Designing an antibody Fv against a Bathyarchaeota DUF5678 protein

A tyrosine on a helix stands out in this site, an aromatic ring amid isoleucines, lysines and glutamates. It belongs to a DUF5678 domain-containing protein from Candidatus Bathyarchaeota, of which the sequence here may be one domain.

Target: MYVIITLHRESEIMDDSQILEILKRVEKDSRWLSENYEEIQSKYEGKIIAIKDSQIICEGNTMDEVLNKLEKKGENISFLLIESIPPKDVSFIL

Starting Fv: VH: QVQLVQSGAEVKKPGSSVKVSCKASGYTLTPQDIHWVRQAPGQGLEWMGWISINSGKTQYNEKFKGRVTITADKSTSTAYMELSSLRSEDTAVYYCAREENSALYWGQGTTVTVSS VL: DIQMTQSPSSLSASVGDRVTITCKASQNVYSALAWYQQKPGKAPKSLISSASRLVSGVPSRFSGSGSGTDFTLTISSLQPEDFATYFCQQYYGTPDTFGQGTKVEIK

Computed backbone of the complex, before any changes:
């Protein structure tokens, strides 16, 4: 199990309770994504989406586009689930 | 698919205000973000601002700061744009547009004519 | 503000012609660029987003290319319904800004 924690530029290492809250939020949003995956993939195949509080708050065609939109909206990306949604009919070439 | 329906055309006197509505209908998994863009006769498109219907967050073009107010009513999925202290150069078609897949989907437009 | 400059301002073309319209940004907008078609008395219609992604339902004769500051909209074989004014839009910076438009007319 890997935990990725983004530190603020001016911040020190977060304490254990802050880390736990981040993990709880990520787990909740990841579960929401799994529960709704068929509908989400149907609408957002080949897209990148940002999820907050069991809602898709932003989508875009590239990571850079999504990050820019989130910044313009004043969102703190450190605590968001950002996912790349695969195309439904992608053939893999080995 | 979400559709946008705007309020009807308006004729206003200089110095007055106008409030244009934009009702969004249909389902989406994202919060609806509504942009406001105007087009004066024979002119290009000019971005005025943006609102999230769900959160009420706004962003304005500084050109219109102090004269434009963008609001929303989440219960009716309706955004509003109010422009105050109207001048003849504010005569334009005012569009609302919803962003989806990095593209804008436009309402039918609302003609605002400012004349004495 | 990021200035968007389109070339040409207008052009005359015949059905079947290949049409190319350019758009230059005053600073890097990466791929945050869209193209719109507008007919007289109508709202703009989206053609391209993210510089090159064709909007669903738009005919494949439309294509977009470029990144950074230089962008191109191409119509590979002009059709009668394509006579319109075309606008580019950057959505990288705030405010969003549009090009002044390119009018495509019947020759």
């Amino acid at each position: 199990m890997y935990v990725i924690i983004t530190l603020h530029r001016e911040s020190e290492i977060m304490d254990d309770s802050q880390i736990l809250e981040i993990l709880k939020r990520v787990e909740k949003d990841s579960r929401w994504l799994s529960e709704n995956y068929e509908e989400i993939q149907s609408k957002y195949e080949g897209k990148i989406i940002a999820i907050k509080d069991s809602q898709i708050i932003c989508e875009g065609n590239t990571m850079d586009e999504v990050l820019n939109k989130l910044e313009k909206k004043g969102e703190n990306i450190s605590f968001l689930l950002i996912e790349s949604i695969p195309p439904k009919d992608v053939s893999f070439i080995l | 698919q979400v559709q946008l329906v705007q309020s009807g055309a308006e004729v206003k006197k200089p110095g007055s205000s106008v409030k244009v509505s934009c009702k969004a209908s249909g389902y989406t998994l994202t919060p609806q973000d509504i942009h406001w863009v105007r087009q004066a006769p024979g002119q290009g498109l000019e971005w005025m601002g943006w609102i999230s219907i769900n959160s009420g967050k706004t962003q304005y073009n500084e050109k219109f700061k102090g004269r434009v107010t963008i609001t929303a009513d989440k219960s009716t999925s309706t955004a509003y744009m109010e422009l105050s202290s109207l001048r003849s150069e504010d005569t334009a078609v005012y569009y609302c547009a919803r962003e989806e897949n990095s593209a804008l989907y436009w309402g039918q437009g609302t003609t605002v004519t400012v004349s004495s | 503000d990021i200035q968007m400059t389109q070339s040409p301002s207008s052009l005359s073309a015949s059905v079947g012609d290949r049409v190319t319209i350019t758009c230059k940004a005053s600073q890097n907008v990466y791929s945050a660029l869209a193209w719109y078609q507008q007919k007289p008395g109508k709202a703009p219609k989206s053609l391209i987003s993210s510089a090159s992604r064709l909007v669903s339902g738009v005919p494949s004769r439309f294509s977009g290319s470029g990144s950074g500051t230089d962008f191109t909209l191409t119509i590979s074989s002009l059709q009668p319904e394509d006579f319109a004014t075309y606008f580019c839009q950057q959505y990288y910076g705030t405010p969003d800004t549009f090009g002044q438009g390119t009018k495509v007319e019947i020759k």

All structures and effects here are computed, with a prediction rather than an experiment deciding each outcome. Numbering is sequential along each chain. Binder residues carry VH or VL, and residues without a chain label are the target's. Each design is made from, and compared with, the best so far, called the incumbent.

Design 1. VH K57S + VL S50Q + VL Y92E gives a predicted loss. In the starting Fv, VH K57 forms a salt bridge with target E75, VL S50 hydrogen-bonds to N61 and E65, and VL Y92 rests against N68. The variant cannot be placed reliably, and no single replacement can be blamed.

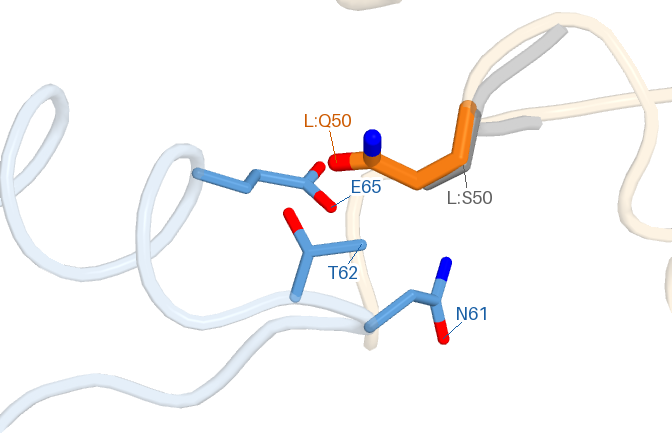
VL S50Q, laid onto the earlier pose, is shown with the old side chain gray, the new one orange and target N61, T62 and E65 blue. The close-ups each come from a single predicted structure, whose polar contacts are dashed; the text goes by what most predictions agree on, which may be fewer bonds.

Design 2. VH Q59E + VL R53L + VL G93Y underperforms in silico. Beforehand, VH Q59 hydrogen-bonds to the backbone of K72, VL R53 hydrogen-bonds to N61, and VL G93 grazes K72. The new binding geometry is uncertain, so the cause stays open and the starting Fv remains the incumbent.

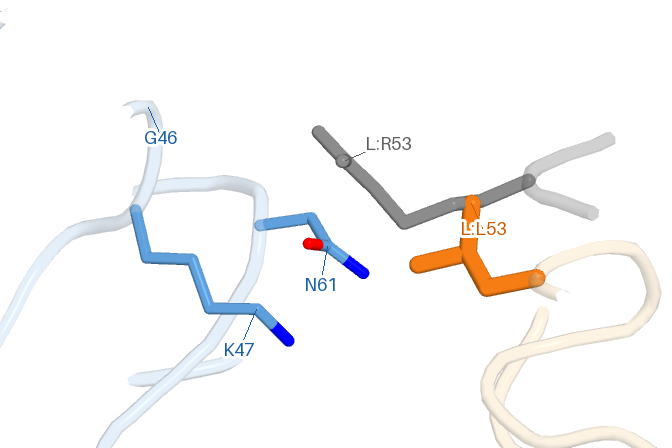
VL R53L is shown with target G46, K47 and N61.

Design 3. VH S52D brings a large predicted gain. The CDR-H2 serine has no stable partner, whereas aspartate forms a salt bridge with K73, which already pairs with VH D33. A second carboxylate at this lysine appears to outweigh the contacts lost elsewhere, including the salt bridge from VL D96 to K72. This design becomes the incumbent.

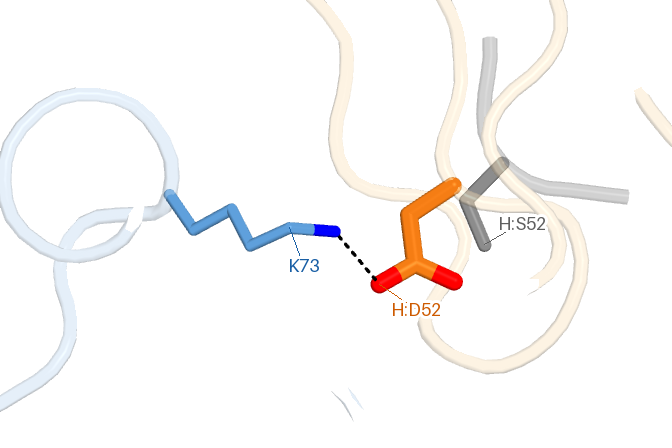
VH S52D is shown with target K73.

Design 4. VH L29R is strongly disfavored by the calculation. The CDR-H1 leucine lies against W32 and E39, and its backbone hydrogen-bonds to Y44. With arginine, no dependable pose emerges. A long, charged side chain probably suits this partly nonpolar patch poorly, despite the nearby glutamate.

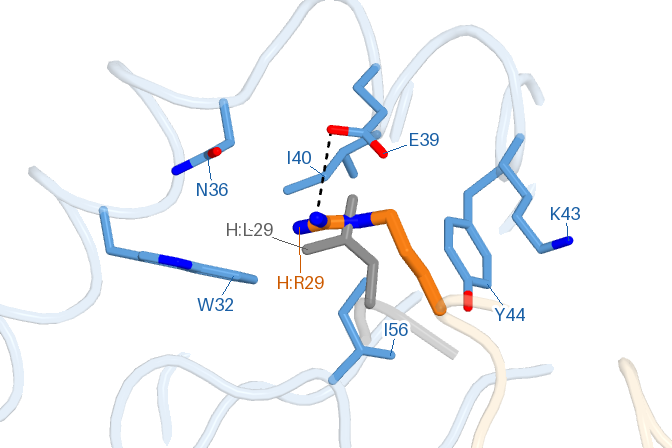
VH L29R is shown among target residues including W32, E39, I40 and Y44.

Design 5. VH D33L is predicted to diminish binding sharply. Leucine cannot make the CDR-H1 aspartate's salt bridge to K73, and the placement of the Fv becomes uncertain. The two side chains are similar in size, which suggests that the charge is what matters.

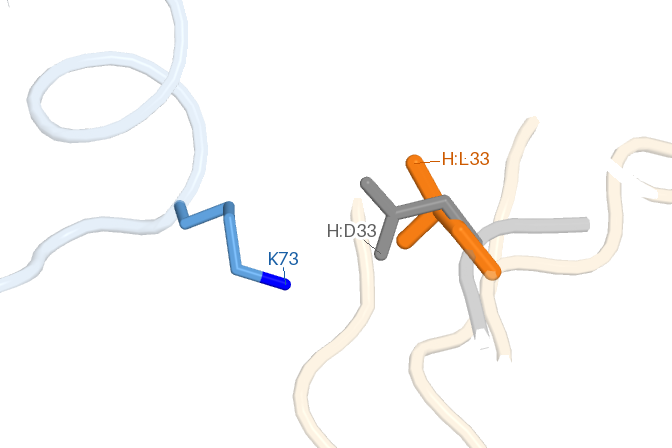
VH D33L is shown with target K73.

Design 6. VL S50R produces a large predicted loss. The CDR-L2 serine hydrogen-bonds to N61 and E65, while arginine merely leans on E65. Hydrogen bonds from VL S49 to N61 and from VL Y91 to E65 also disappear, although contacts with K72 return. Arginine's bulk seems to disrupt a close polar network, even with an opposite charge next door.

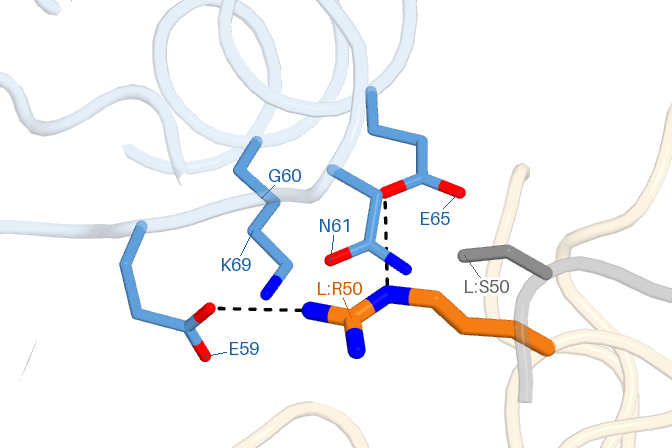
VL S50R is shown among target residues including N61, E65 and K69.

Design 7. VH L29I leaves the prediction essentially unchanged. Isoleucine keeps the contact with E39 and picks up I40, giving up W32 and the backbone bond to Y44. Set beside design 4, this suggests that aliphatic character matters more than exact shape. The incumbent keeps leucine.

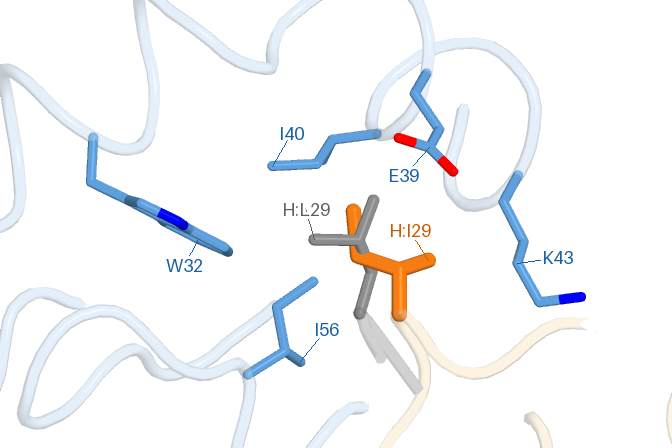
VH L29I is shown among target residues including W32, E39 and I40.

Design 8. VL R53Y is predicted to stabilize the complex. The CDR-L2 arginine hydrogen-bonds to N61 but holds a positive charge near K47. Tyrosine lies against N61 without that bond, and VH Y27 gains a contact with K43. Relief of repulsion is a plausible reason. Leucine also removes the charge in design 2, but the accompanying replacements obscure its effect. Tyrosine is carried forward.

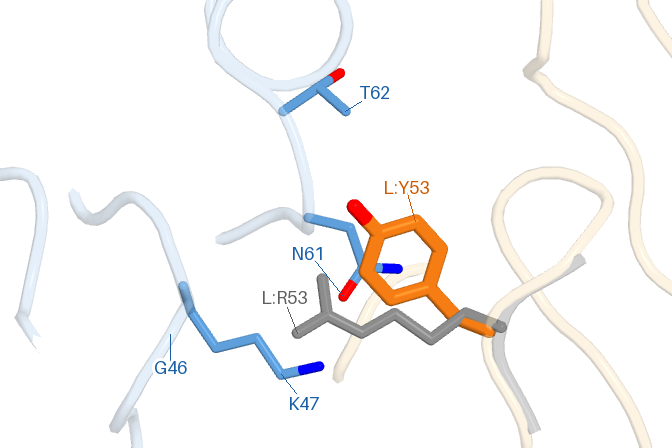
VL R53Y is shown with target G46, K47, N61 and T62.

Design 9. VH T30G outperforms the incumbent in silico. The CDR-H1 threonine touches K43, whereas glycine only brushes Y44 and I56. Its neighbor VH L29 now reaches I40 and Y44, although VH E100 loses a salt bridge to K43. Removing the side chain may let the loop settle the leucine onto the hydrophobic patch. Glycine is retained.

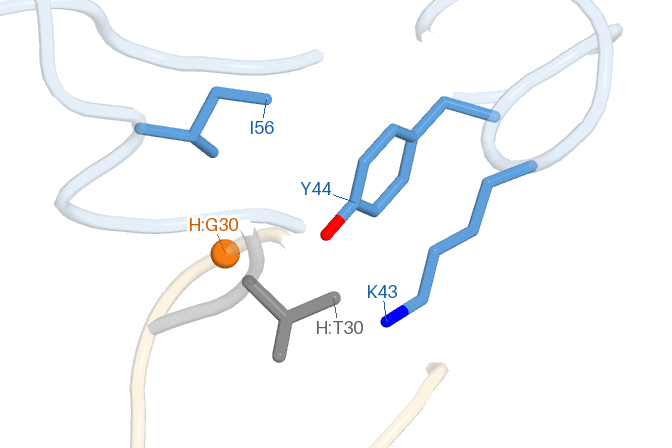
VH T30G is shown with target K43, Y44 and I56.

Design 10. VL Y92F is neutral in the calculation. Either CDR-L3 residue sits against N68 and makes backbone hydrogen bonds to N68 and K72, so the hydroxyl appears dispensable. Tyrosine stays.

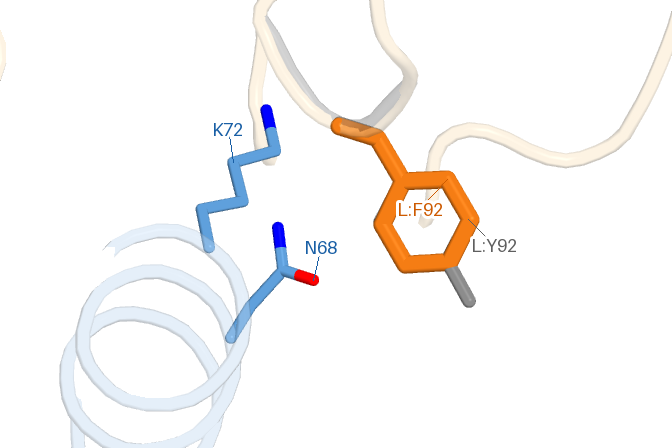
VL Y92F is shown with target N68 and K72.

Design 11. VH K57V + VH N101F + VL Y30N is predicted to boost binding. In CDR-H3, VH F101 keeps the asparagine's contact with K47 and backbone bond to E59, adding packing against Y44 and E59 and a backbone bond to N61. VH V57 touches K73 as the lysine does, and VL N30 skims D64 where tyrosine has no consistent partner. The phenylalanine changes the contacts most, but the gain can be assigned only to the set. All three enter the incumbent.

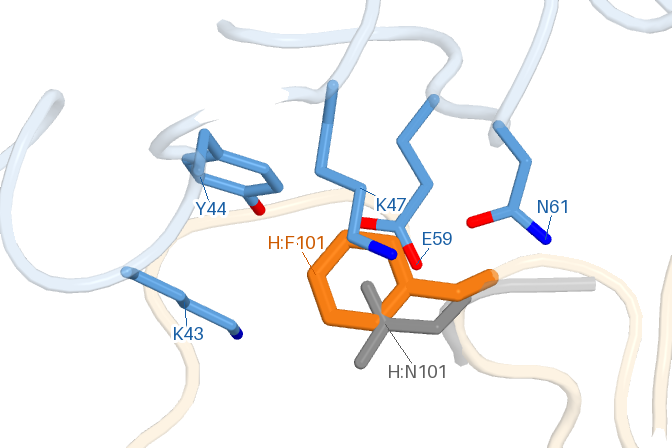
VH N101F is shown with target K43, Y44, K47, E59 and N61.

Design 12. VL G93A makes no appreciable predicted difference. Both residues only graze K72 from CDR-L3. A hydrogen bond from VH S102 to K69, lost in design 11, returns without evident benefit. Glycine remains.

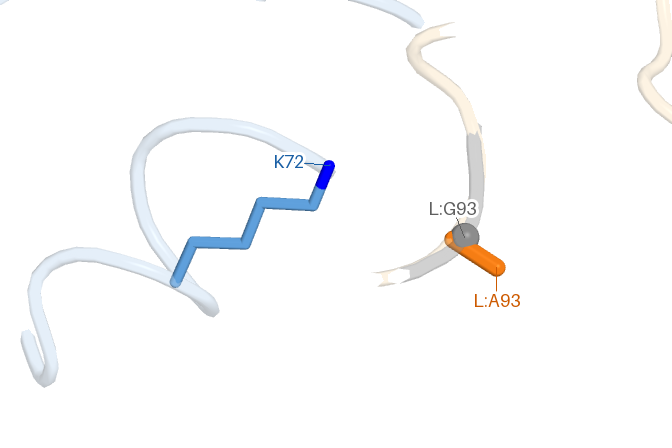
VL G93A is shown with target K72.

Design 13. VH V57A performs on a par with the incumbent in silico. Alanine gives up most of valine's contact with K73, while VH S102 again bonds to K69. Packing from this CDR-H2 position seems to contribute little, and valine is kept.

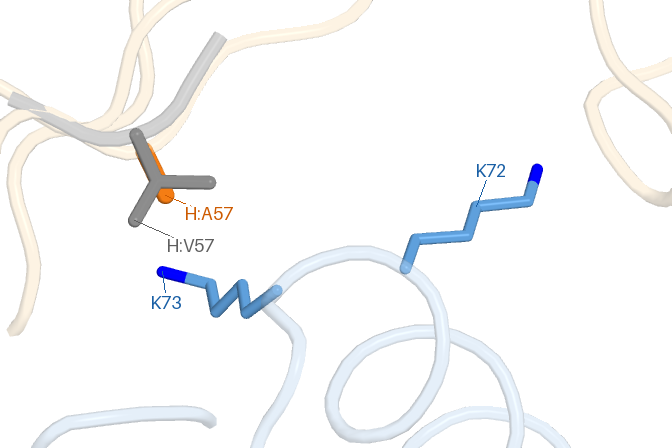
VH V57A is shown with target K72 and K73.

Design 14. VL N30H leaves predicted binding about the same. The CDR-L1 asparagine scarcely reaches D64 and histidine makes no lasting contact, as might be expected at the rim of an interface. Asparagine stays.

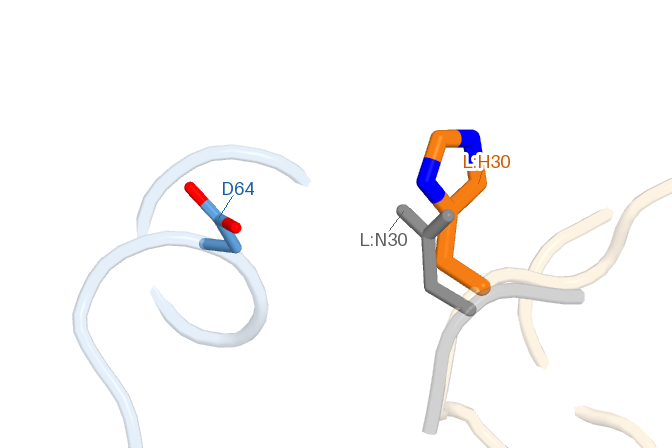
VL N30H is shown with target D64.

Design 15. VH P31Y is predicted to destabilize the complex. Like the CDR-H1 proline, tyrosine covers the target strand from I56 to E59, and it adds a hydrogen bond to E59. However, VH L29 loses I40 and I56, and VH Y27 loses its hydrogen bond to E39. The larger residue may shift the loop, costing its neighbors more than it contributes. Proline is kept.

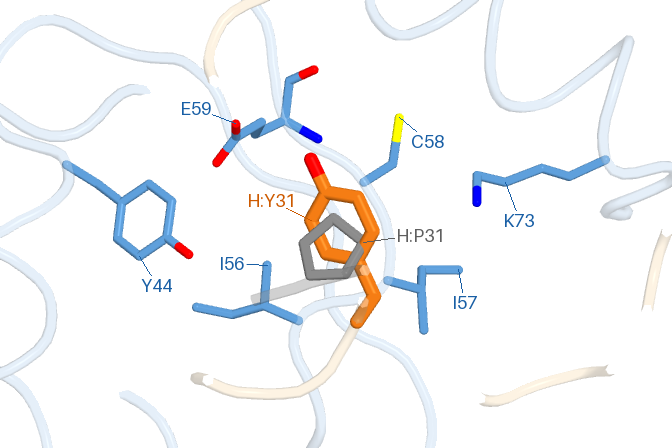
VH P31Y is shown with target Y44, K73 and the stretch from I56 to E59.

Design 16. VL V55Q registers as neither a predicted gain nor a loss. Neither side chain engages the target consistently from this CDR-L2 position, and the incumbent stands.

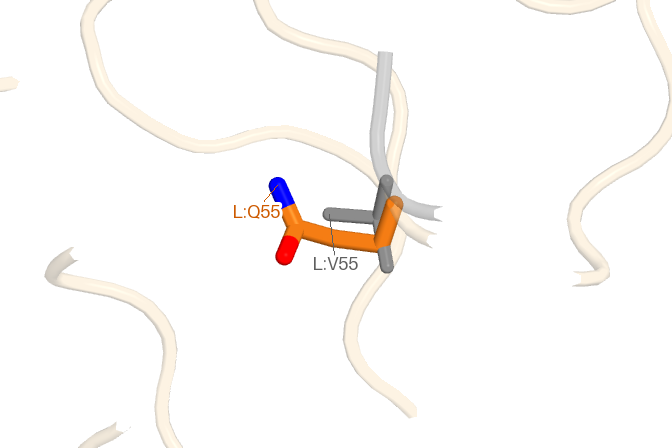
VL V55Q is shown with no target residue close enough to draw.

Design 17. VH D33G is disfavored by the calculation. The salt bridge from this position to K73 vanishes, and VH D52 and VH V57 lose hold of that lysine too. VH Q59 and VL D96 regain bonds to K72, which apparently do not compensate. Together with design 5, this suggests that VH D33 anchors the arrangement around K73, and the aspartate stays.

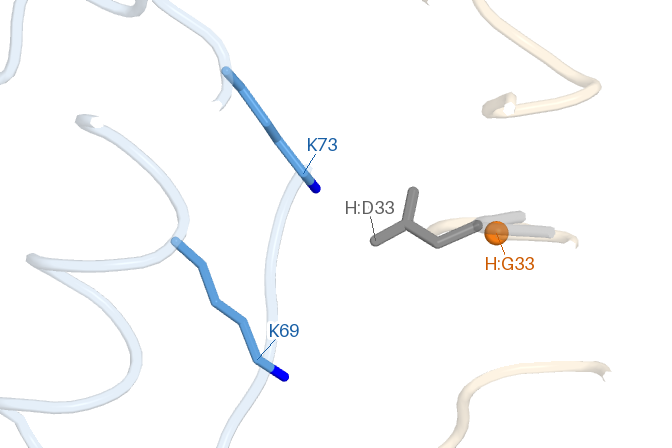
VH D33G is shown with target K69 and K73.

The best overall is design 11, which carries VH T30G + VH S52D + VH K57V + VH N101F + VL Y30N + VL R53Y. It far outperforms the starting Fv in silico, and its interface is predicted with confidence.

Final Fv: VH: QVQLVQSGAEVKKPGSSVKVSCKASGYTLGPQDIHWVRQAPGQGLEWMGWIDINSGVTQYNEKFKGRVTITADKSTSTAYMELSSLRSEDTAVYYCAREEFSALYWGQGTTVTVSS VL: DIQMTQSPSSLSASVGDRVTITCKASQNVNSALAWYQQKPGKAPKSLISSASYLVSGVPSRFSGSGSGTDFTLTISSLQPEDFATYFCQQYYGTPDTFGQGTKVEIK

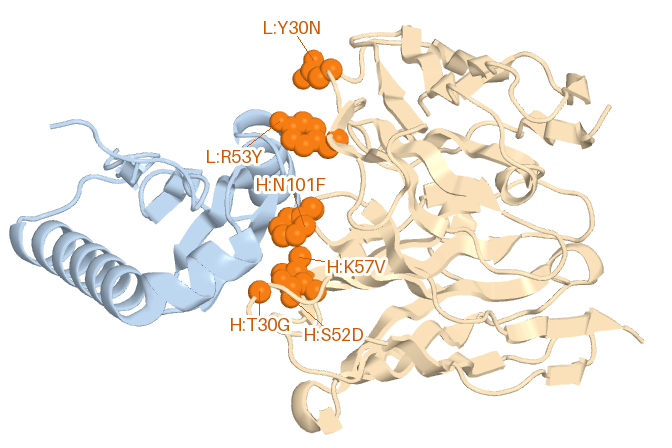
The whole final complex is shown with the target pale blue, the binder pale orange and the side chains that differ from the start as orange spheres.

Against this target, the predictions favor carboxylates facing the helical lysines. VH D33 and VH D52 share K73, with VH W50 packed alongside, and VH E99 pairs with K69, though the last two binder positions are untested. On the hydrophobic patch of I40, Y44 and I56 and along the adjoining strand, they favor an aliphatic residue at VH 29, glycine at VH 30 and proline at VH 31. Phenylalanine at VH 101 fits against Y44, K47 and E59, with the caveat that it is never tried alone.

Around N61 and E65, the predictions favor a small hydrogen-bonding residue at VL 50, supported by VL S49 and VL Y91, and tyrosine over arginine at VL 53. Either tyrosine or phenylalanine serves at VL 92, while VH 57 and VL 30, 55 and 93 tolerate the single replacements tried. The changes to avoid, by the same calculations, are arginine at VH 29 or VL 50, a bulky tyrosine at VH 31 and loss of the carboxylate at VH 33.